Biochemist: The target is methylated-DNA--[protein]-cysteine S-methyltransferase from Alphaproteobacteria: MKKLNGTKFQISVWKEIKKIPRGQTKTYKDIAVALKKPKSSRAVANACGKNPLLIEIPCHRVIRSDGKLGGYSGKGGMKQKRKLLKEEGAL

The starting nanobody, numbered sequentially along its chain, is: QLQLVESGGGLVQPGGSLRLSCEASGSDYDIMAAAWYRQAPGKQRELVALILALGVTEYADSVKGRFTISRDNAKNTVYLQMNSLRPEDTAIYYCAANIREDSLYKRHWGKGTPVTVSS

Modelled complex:
Amino acid sequence: MKKLNGTKFQISVWKEIKKIPRGQTKTYKDIAVALKKPKSSRAVANACGKNPLLIEIPCHRVIRSDGKLGGYSGKGGMKQKRKLLKEEGAL
Amino acid sequence: QLQLVESGGGLVQPGGSLRLSCEASGSDYDIMAAAWYRQAPGKQRELVALILALGVTEYADSVKGRFTISRDNAKNTVYLQMNSLRPEDTAIYYCAANIREDSLYKRHWGKGTPVTVSS
């Protein structure tokens, strides 16, 4: 991932999100664990909210551990996040 | 090997009730979400009911107040209680579940169970 502006932590979060295949999801906690920072779920969510490339970095594929969708920084908010997940077969 | 197996479908008169079951066979599973969909002849598959990991539910407007989704995590089973059935509820009912595999939640589908509401 070249030329992204962000902290080292933010960039690491975005790289993990980029790995999530269409039609599948991870939780914020899953990403925190993958970065070997298991207590950083809130910081992961904050990094998702600062996603600079909504199409290339599919932050809509990251949801809460309780099954609720969480936030989405793209136009349309959670309604758009739900729509994207349904279109991909993840919902 | 994971399989979703629906049961409980059949023929019922209008106003009657059916209880559908969907069991995830095999070992214990981490299920993030489960749902029932239906598809009538010549129509697109539609969501009927959804239940999330902590018990939050959602229903299609057409079934709200008549259908109830529930789950028994100890049995890896999802239920759909269908009351006050109408002929327009006739469809093949499919179970779907988002199940954890290799740090990802992936959607799985059952083969479906037919429900016919007719006098």
């Amino acid at each position: 991932m070249k030329k992204l502006n962000g902290t080292k932590f933010q960039i690491s979060v975005w790289k993990e999100i980029k790995k999530i295949p269409r039609g599948q999801t991870k939780t914020y906690k899953d990403i925190a664990v993958a970065l070997k920072k298991p207590k950083s779920s809130r910081a992961v969510a904050n990094a998702c909210g600062k996603n600079p490339l909504l199409i290339e970095i599919p932050c809509h594929r990251v949801i809460r551990s309780d099954g609720k969708l969480g936030g989405y920084s793209g136009k349309g908010g959670m309604k758009q996040k739900r729509k994207l997940l349904k279109e991909e077969g993840a919902l | 090997q994971l399989q979703l197996v629906e049961s409980g479908g059949g023929l019922v008169q209008p106003g009657g009730s059916l209880r559908l079951s969907c069991e995830a066979s095999g070992s214990d599973y981490d299920i993030m979400a489960a749902a029932w969909y239906r598809q009538a002849p010549g129509k697109q598959r539609e969501l009927v009911a959804l239940i999330l990991a902590l018990g939050v539910t959602e229903y299609a407007d057409s079934v709200k107040g008549r259908f109830t989704i529930s789950r028994d995590n100890a049995k890896n089973t999802v239920y759909l209680q269908m009351n006050s059935l109408r002929p327009e509820d006739t469809a093949i009912y499919y179970c779907a579940a988002n199940i954890r595999e290799d740090s990802l939640y992936k959607r799985h589908w059952g083969k479906g169970t037919p429900v016919t509401v007719s006098s």

Structural biologist: Every structure and every verdict on binding here comes from computation, not from measurement.

Biochemist: What do A53H in the nanobody's CDR2 and R107W in its CDR3 do?

Structural biologist: The variant is predicted to bind worse than the start, our reference. Ala53 only grazes target Asp66, but Arg107 lies against target Leu91 and hydrogen-bonds to its backbone. Tryptophan may be unable to replace that bond, though the variant has no reliable pose and either mutation could be responsible.

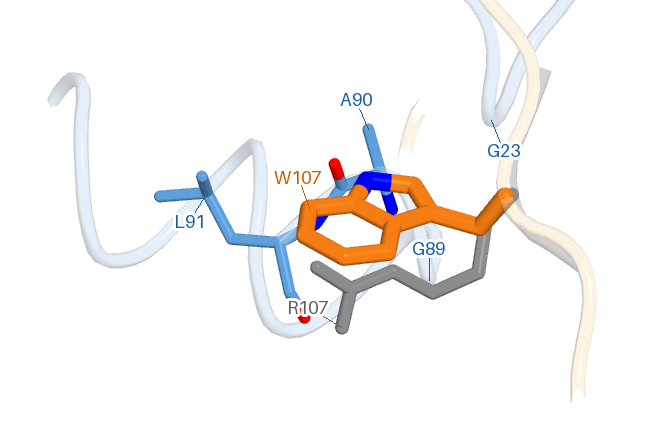
R107W overlaid on the reference pose near target Gly89, Ala90 and Leu91, with the old side chain gray, the new one orange and target residues blue. Only one of the repeated predictions is pictured each time, with dashes for its possible hydrogen bonds; the text goes by what most predictions agree on, which may be fewer bonds.

Biochemist: And Y105T alone, in CDR3?

Structural biologist: Computed binding goes down. Tyr105 makes a main-chain hydrogen bond with target Thr25, and the variant cannot be placed with confidence. Threonine has the same backbone groups, so that bond doesn't explain the loss. Perhaps the ring helps position the loop.

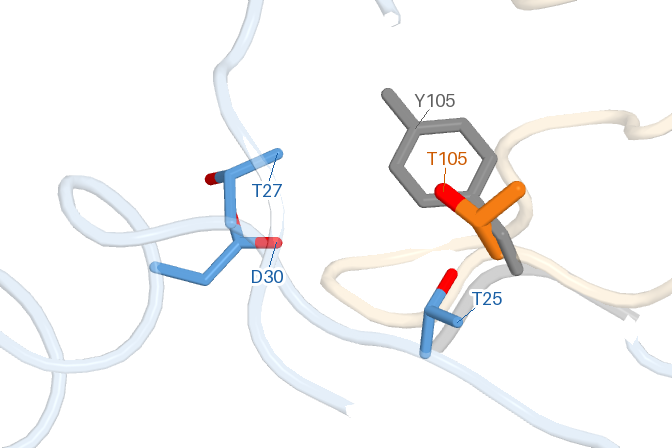
Y105T beside target Thr25, Thr27 and Asp30.

Biochemist: What about Y105F, with V56L in CDR2?

Structural biologist: That pair is predicted to bind more weakly. Val56 just brushes target Lys68, and leucine adds bulk there, while phenylalanine keeps the ring at 105 but drops the hydroxyl. Without a dependable pose, I can't tell which matters.

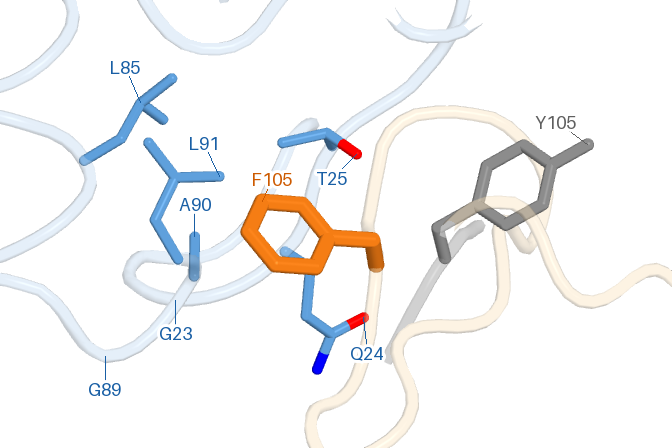
Y105F overlaid on the reference pose, near target Gln24, Thr25 and Leu91.

Biochemist: Suppose Y105H is combined with its neighbour, K106L.

Structural biologist: The modelled interaction gets weaker. Lys106 hardly meets target Gln24, but it adjoins the backbone link to target Thr25. Changing both side chains might unsettle this stretch, although the new contacts are uncertain.

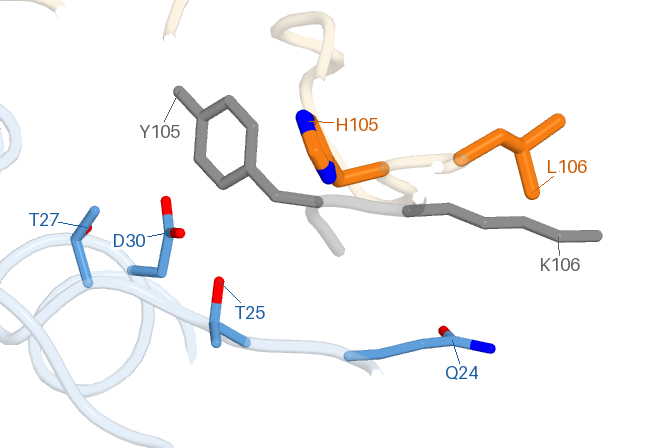
Y105H and K106L overlaid on the reference pose, near target Gln24, Thr25, Thr27 and Asp30.

Biochemist: How does L54H in CDR2 fare with Y105N?

Structural biologist: It is less likely to bind, by the model. Leu54 rests against target Asp66 in the reference. Both replacements are more polar and may pack less well, but no convincing complex emerges to separate their effects.

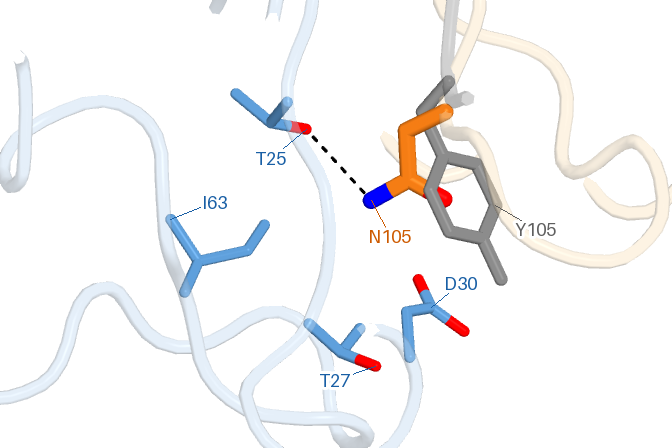
Y105N with target Thr25, Thr27, Asp30 and Ile63.

Biochemist: And L54D with K106P?

Structural biologist: This variant is predicted to bind worse. Aspartate would bring a negative charge near target Asp66, and proline would constrain the backbone beside the nanobody's Tyr105. Either could hurt, but the pose is too uncertain to say.

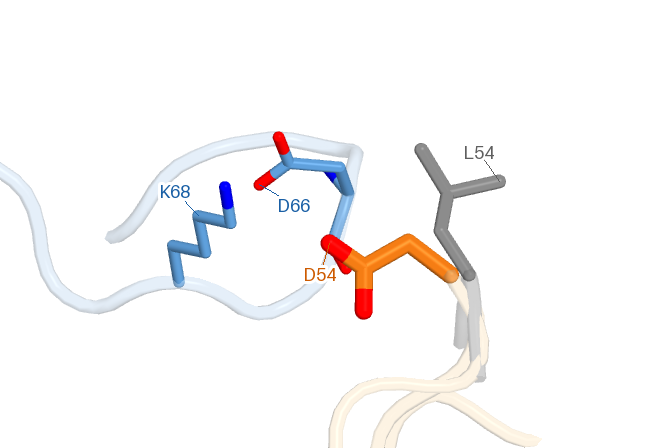
L54D overlaid on the reference pose, beside target Asp66 and Lys68.

Biochemist: What happens with V56E in CDR2 and L104T in CDR3?

Structural biologist: The variant is predicted to bind more tightly and becomes the reference. Where valine made little contact, Glu56 forms a salt bridge with target Arg82. Leu104 lay against target Pro21, Gln24 and Lys26; threonine keeps the Lys26 contact and hydrogen-bonds to Gln24 and the Thr25 backbone.

The pose also shifts. The nanobody's Leu50 reaches target Leu91, Leu54 meets target Lys68, and Glu58 gains a salt bridge to target Lys86, while Met32 leaves target Ser65 and Leu52 leaves target Gly67. Matching the charge of a basic helix plausibly helps, but neither mutation is isolated here.

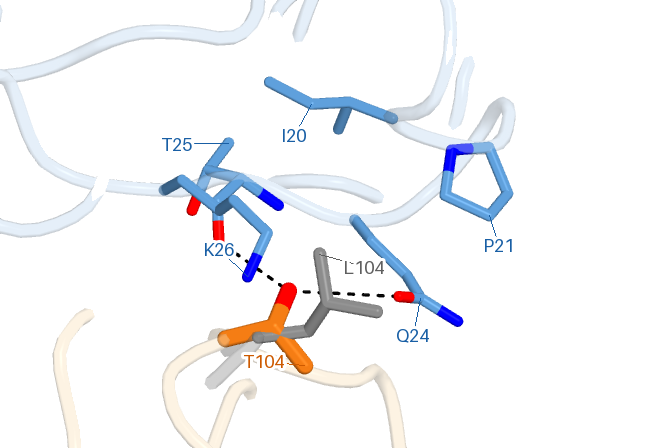
L104T among target Pro21, Gln24, Thr25 and Lys26.

Biochemist: From that reference, what does L52W in CDR2 do?

Structural biologist: Computed binding goes down sharply. Leu52 now sits against target Leu91, and with tryptophan the model finds no settled arrangement. The large ring probably crowds a spot that suits leucine.

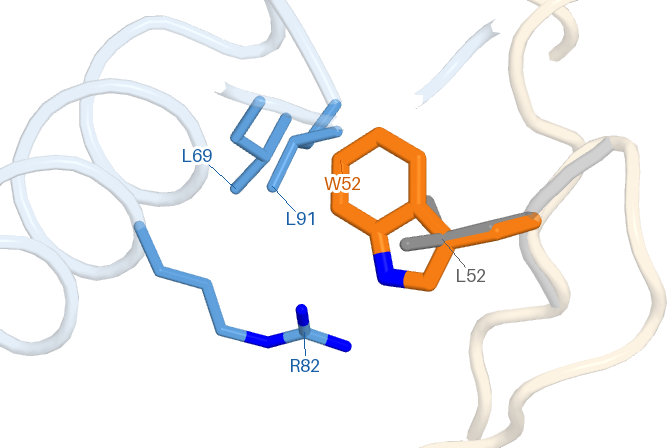
L52W overlaid on the reference pose, near target Leu69, Arg82 and Leu91.

Biochemist: And E58D, in the same loop?

Structural biologist: Computed binding is about the same, so the reference keeps glutamate. Glu58 pairs with target Arg82 and Lys86, whereas the shorter aspartate pairs only with Lys86. The lost bridge may be dispensable because the nanobody's Glu56 already engages that arginine.

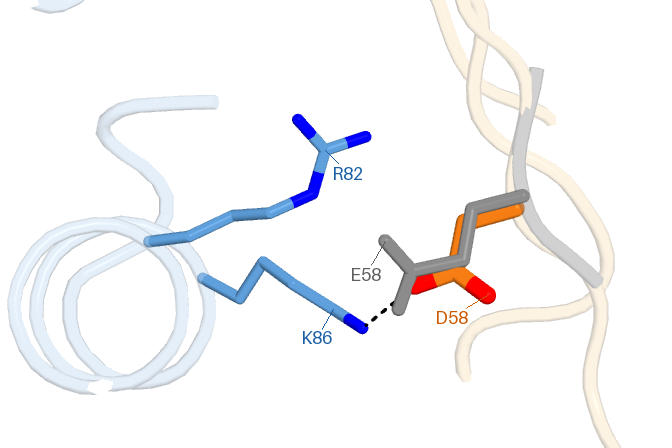
E58D with target Arg82 and Lys86.

Biochemist: What about A33K in CDR1, together with Y105K?

Structural biologist: That variant is far less likely to bind, by the model. In the reference, Ala33 touches target Leu91, and Tyr105 leans on target Ile63 while keeping its backbone bond. Charged lysines would seem ill suited to those nonpolar contacts, though there is no trustworthy pose to check.

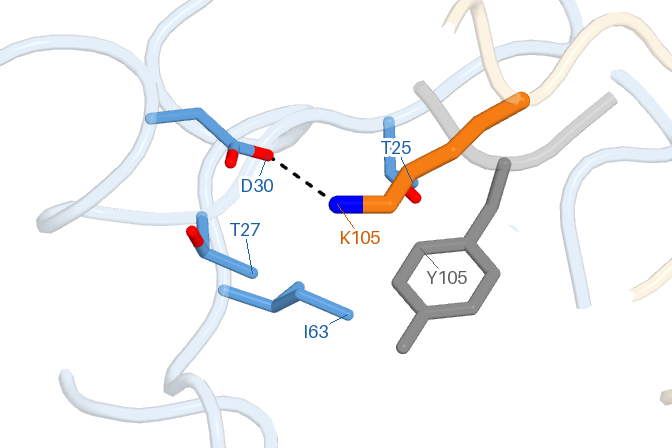
Y105K near target Thr25, Thr27, Asp30 and Ile63.

Biochemist: How about A33F with N98M in CDR3?

Structural biologist: The modelled interaction gets much weaker, and the placement becomes unreliable. Asn98 hydrogen-bonds to the backbone of target Gly89 and Ala90, which methionine's side chain cannot do in the same way. Phenylalanine may also be too big for alanine's place against target Leu91.

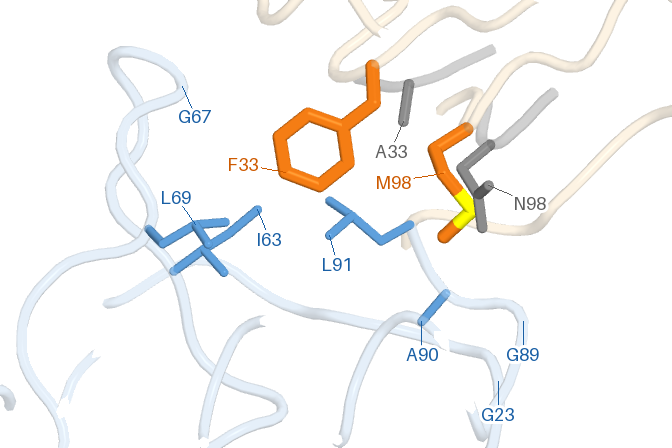
N98M and A33F around target Ile63, Gly89, Ala90 and Leu91.

Biochemist: What does T104V do?

Structural biologist: It is predicted to bind better and is carried forward as the reference. Valine gives up threonine's hydrogen bonds to target Gln24 and Thr25 and nestles against Gln24 and Lys26. The two side chains have similar shapes, so I infer that the hydroxyl's bonds don't repay the cost of taking it out of water.

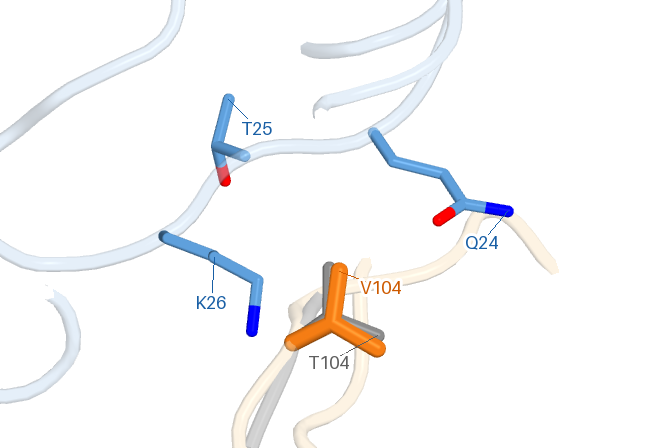
T104V beside target Gln24, Thr25 and Lys26.

Biochemist: And A33L paired with N98M?

Structural biologist: The pair is predicted to bind far more weakly. Ala33 and Asn98 both touch target Leu91, and the asparagine still bonds to the nearby target backbone. No clear pose survives. Both N98M variants fare badly, but both also enlarge residue 33, so lost hydrogen bonds and crowding remain competing explanations.

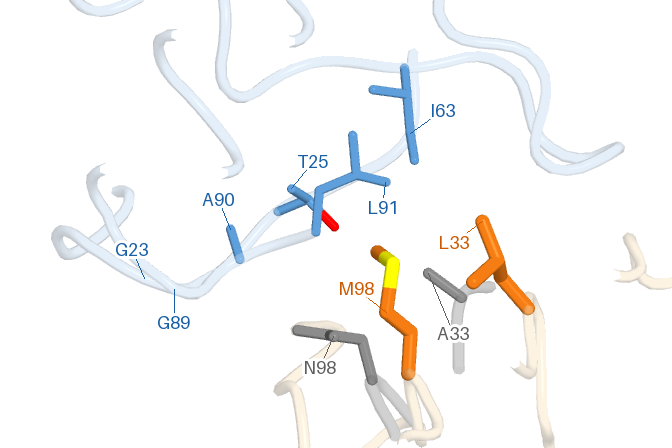
N98M and A33L near target Ile63, Gly89, Ala90 and Leu91.

Biochemist: What comes of M32F in CDR1 with E58D?

Structural biologist: Computed binding goes up, and both mutations enter the reference. Met32 contacts target Ile63 and Leu91; phenylalanine keeps those and adds Gly67, Lys68 and Leu69. Asp58 again bridges only to target Lys86, and the nanobody's Ser103 gains a hydrogen bond to target Lys26. Since E58D alone makes little difference in an earlier reference, the ring's broader packing is the likelier cause.

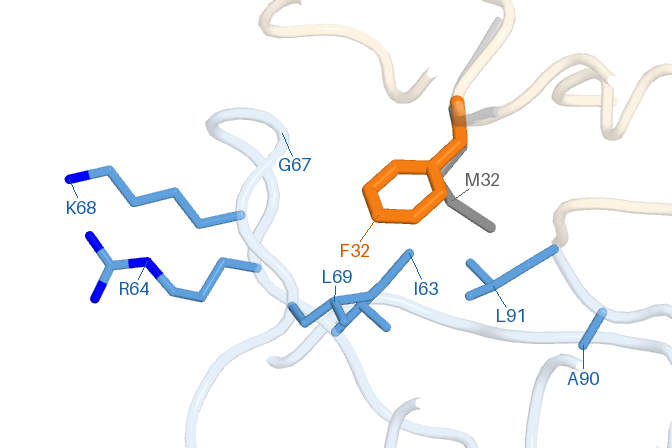
M32F among target Ile63, Gly67, Lys68, Leu69 and Leu91.

Biochemist: What about R100T in CDR3?

Structural biologist: It is predicted to bind much worse. Arg100 forms a salt bridge with Asp30 on a target helix, and short, neutral threonine cannot supply one. This mutation alone leaves the complex poorly defined, which suggests the bridge is an anchor.

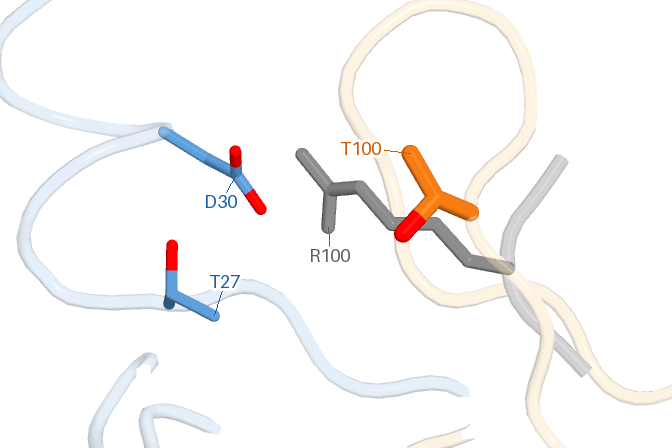
R100T with target Thr27 and Asp30.

Biochemist: And R100K with Y105L?

Structural biologist: Computed binding drops steeply, with no credible pose. Lysine keeps the charge but may lack arginine's reach and geometry toward target Asp30, while leucine removes the ring that lies on target Ile63. With both changed, I can't say whether lysine alone would serve.

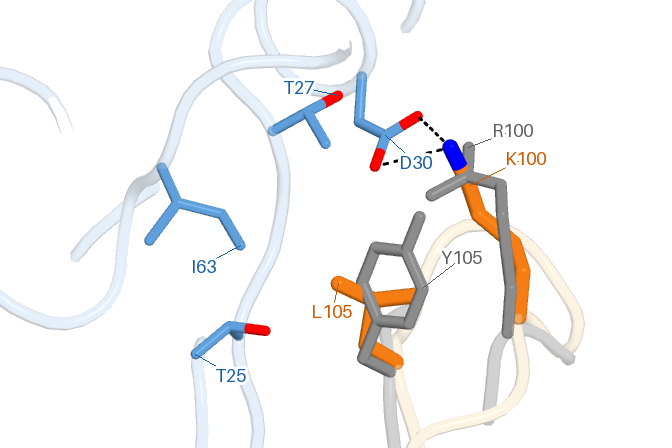
Y105L and R100K near target Thr25, Thr27, Asp30 and Ile63.

Biochemist: How does N98R do with R100Y?

Structural biologist: The variant is much less likely to bind, by the model. Tyrosine cannot form the salt bridge to target Asp30, and arginine may be too long for Asn98's place against target Gly89, Ala90 and Leu91. Both ideas rest on the reference, since the variant's own position is unresolved.

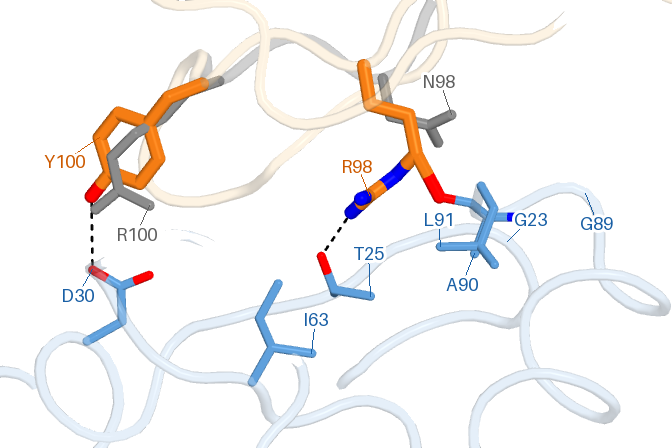
N98R and R100Y with target Asp30, Gly89, Ala90 and Leu91.

Biochemist: Which design comes out best overall?

Structural biologist: The one carrying M32F, V56E, E58D and L104V relative to the start. It is predicted to bind far better than the starting nanobody, with a confidently modelled interface: QLQLVESGGGLVQPGGSLRLSCEASGSDYDIFAAAWYRQAPGKQRELVALILALGETDYADSVKGRFTISRDNAKNTVYLQMNSLRPEDTAIYYCAANIREDSVYKRHWGKGTPVTVSS

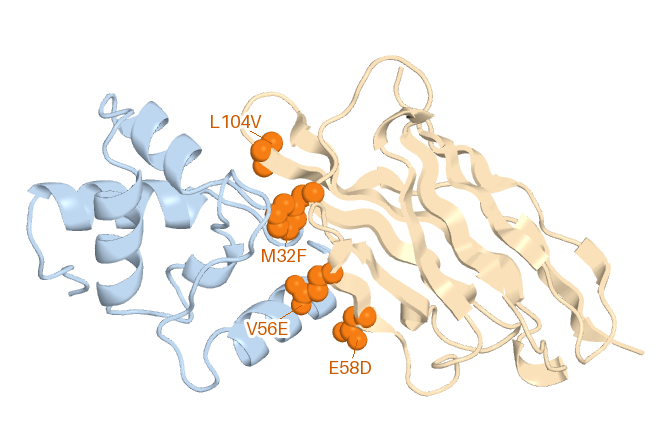
The whole final complex, with the target pale blue, the nanobody pale orange and the side chains that differ from the start as orange spheres.

Biochemist: So what does this target want from a binder?

Structural biologist: The predictions favor nonpolar packing around target Ile63 and Leu91, supplied by the nanobody's Phe32, Ala33, Leu52 and Tyr105. Alongside these, they favor hydrogen-bonding side chains, Asn98 and Arg107, against the target backbone from Gly89 to Leu91.

They also favor complementary charges on the helices: Arg100 facing target Asp30, Glu56 facing target Arg82, and either acidic residue at 58 facing target Lys86. Along the target loop from Gln24 to Lys26, they prefer valine to threonine at nanobody position 104, next to Tyr105's backbone bond.

The clearest things to avoid, each predicted from a single mutation, are tryptophan at 52 and threonine at 100 or 105. Enlarging Ala33, replacing Asn98 or Arg107, and other substitutions of Tyr105 also look unfavorable, though that evidence comes only from paired mutations.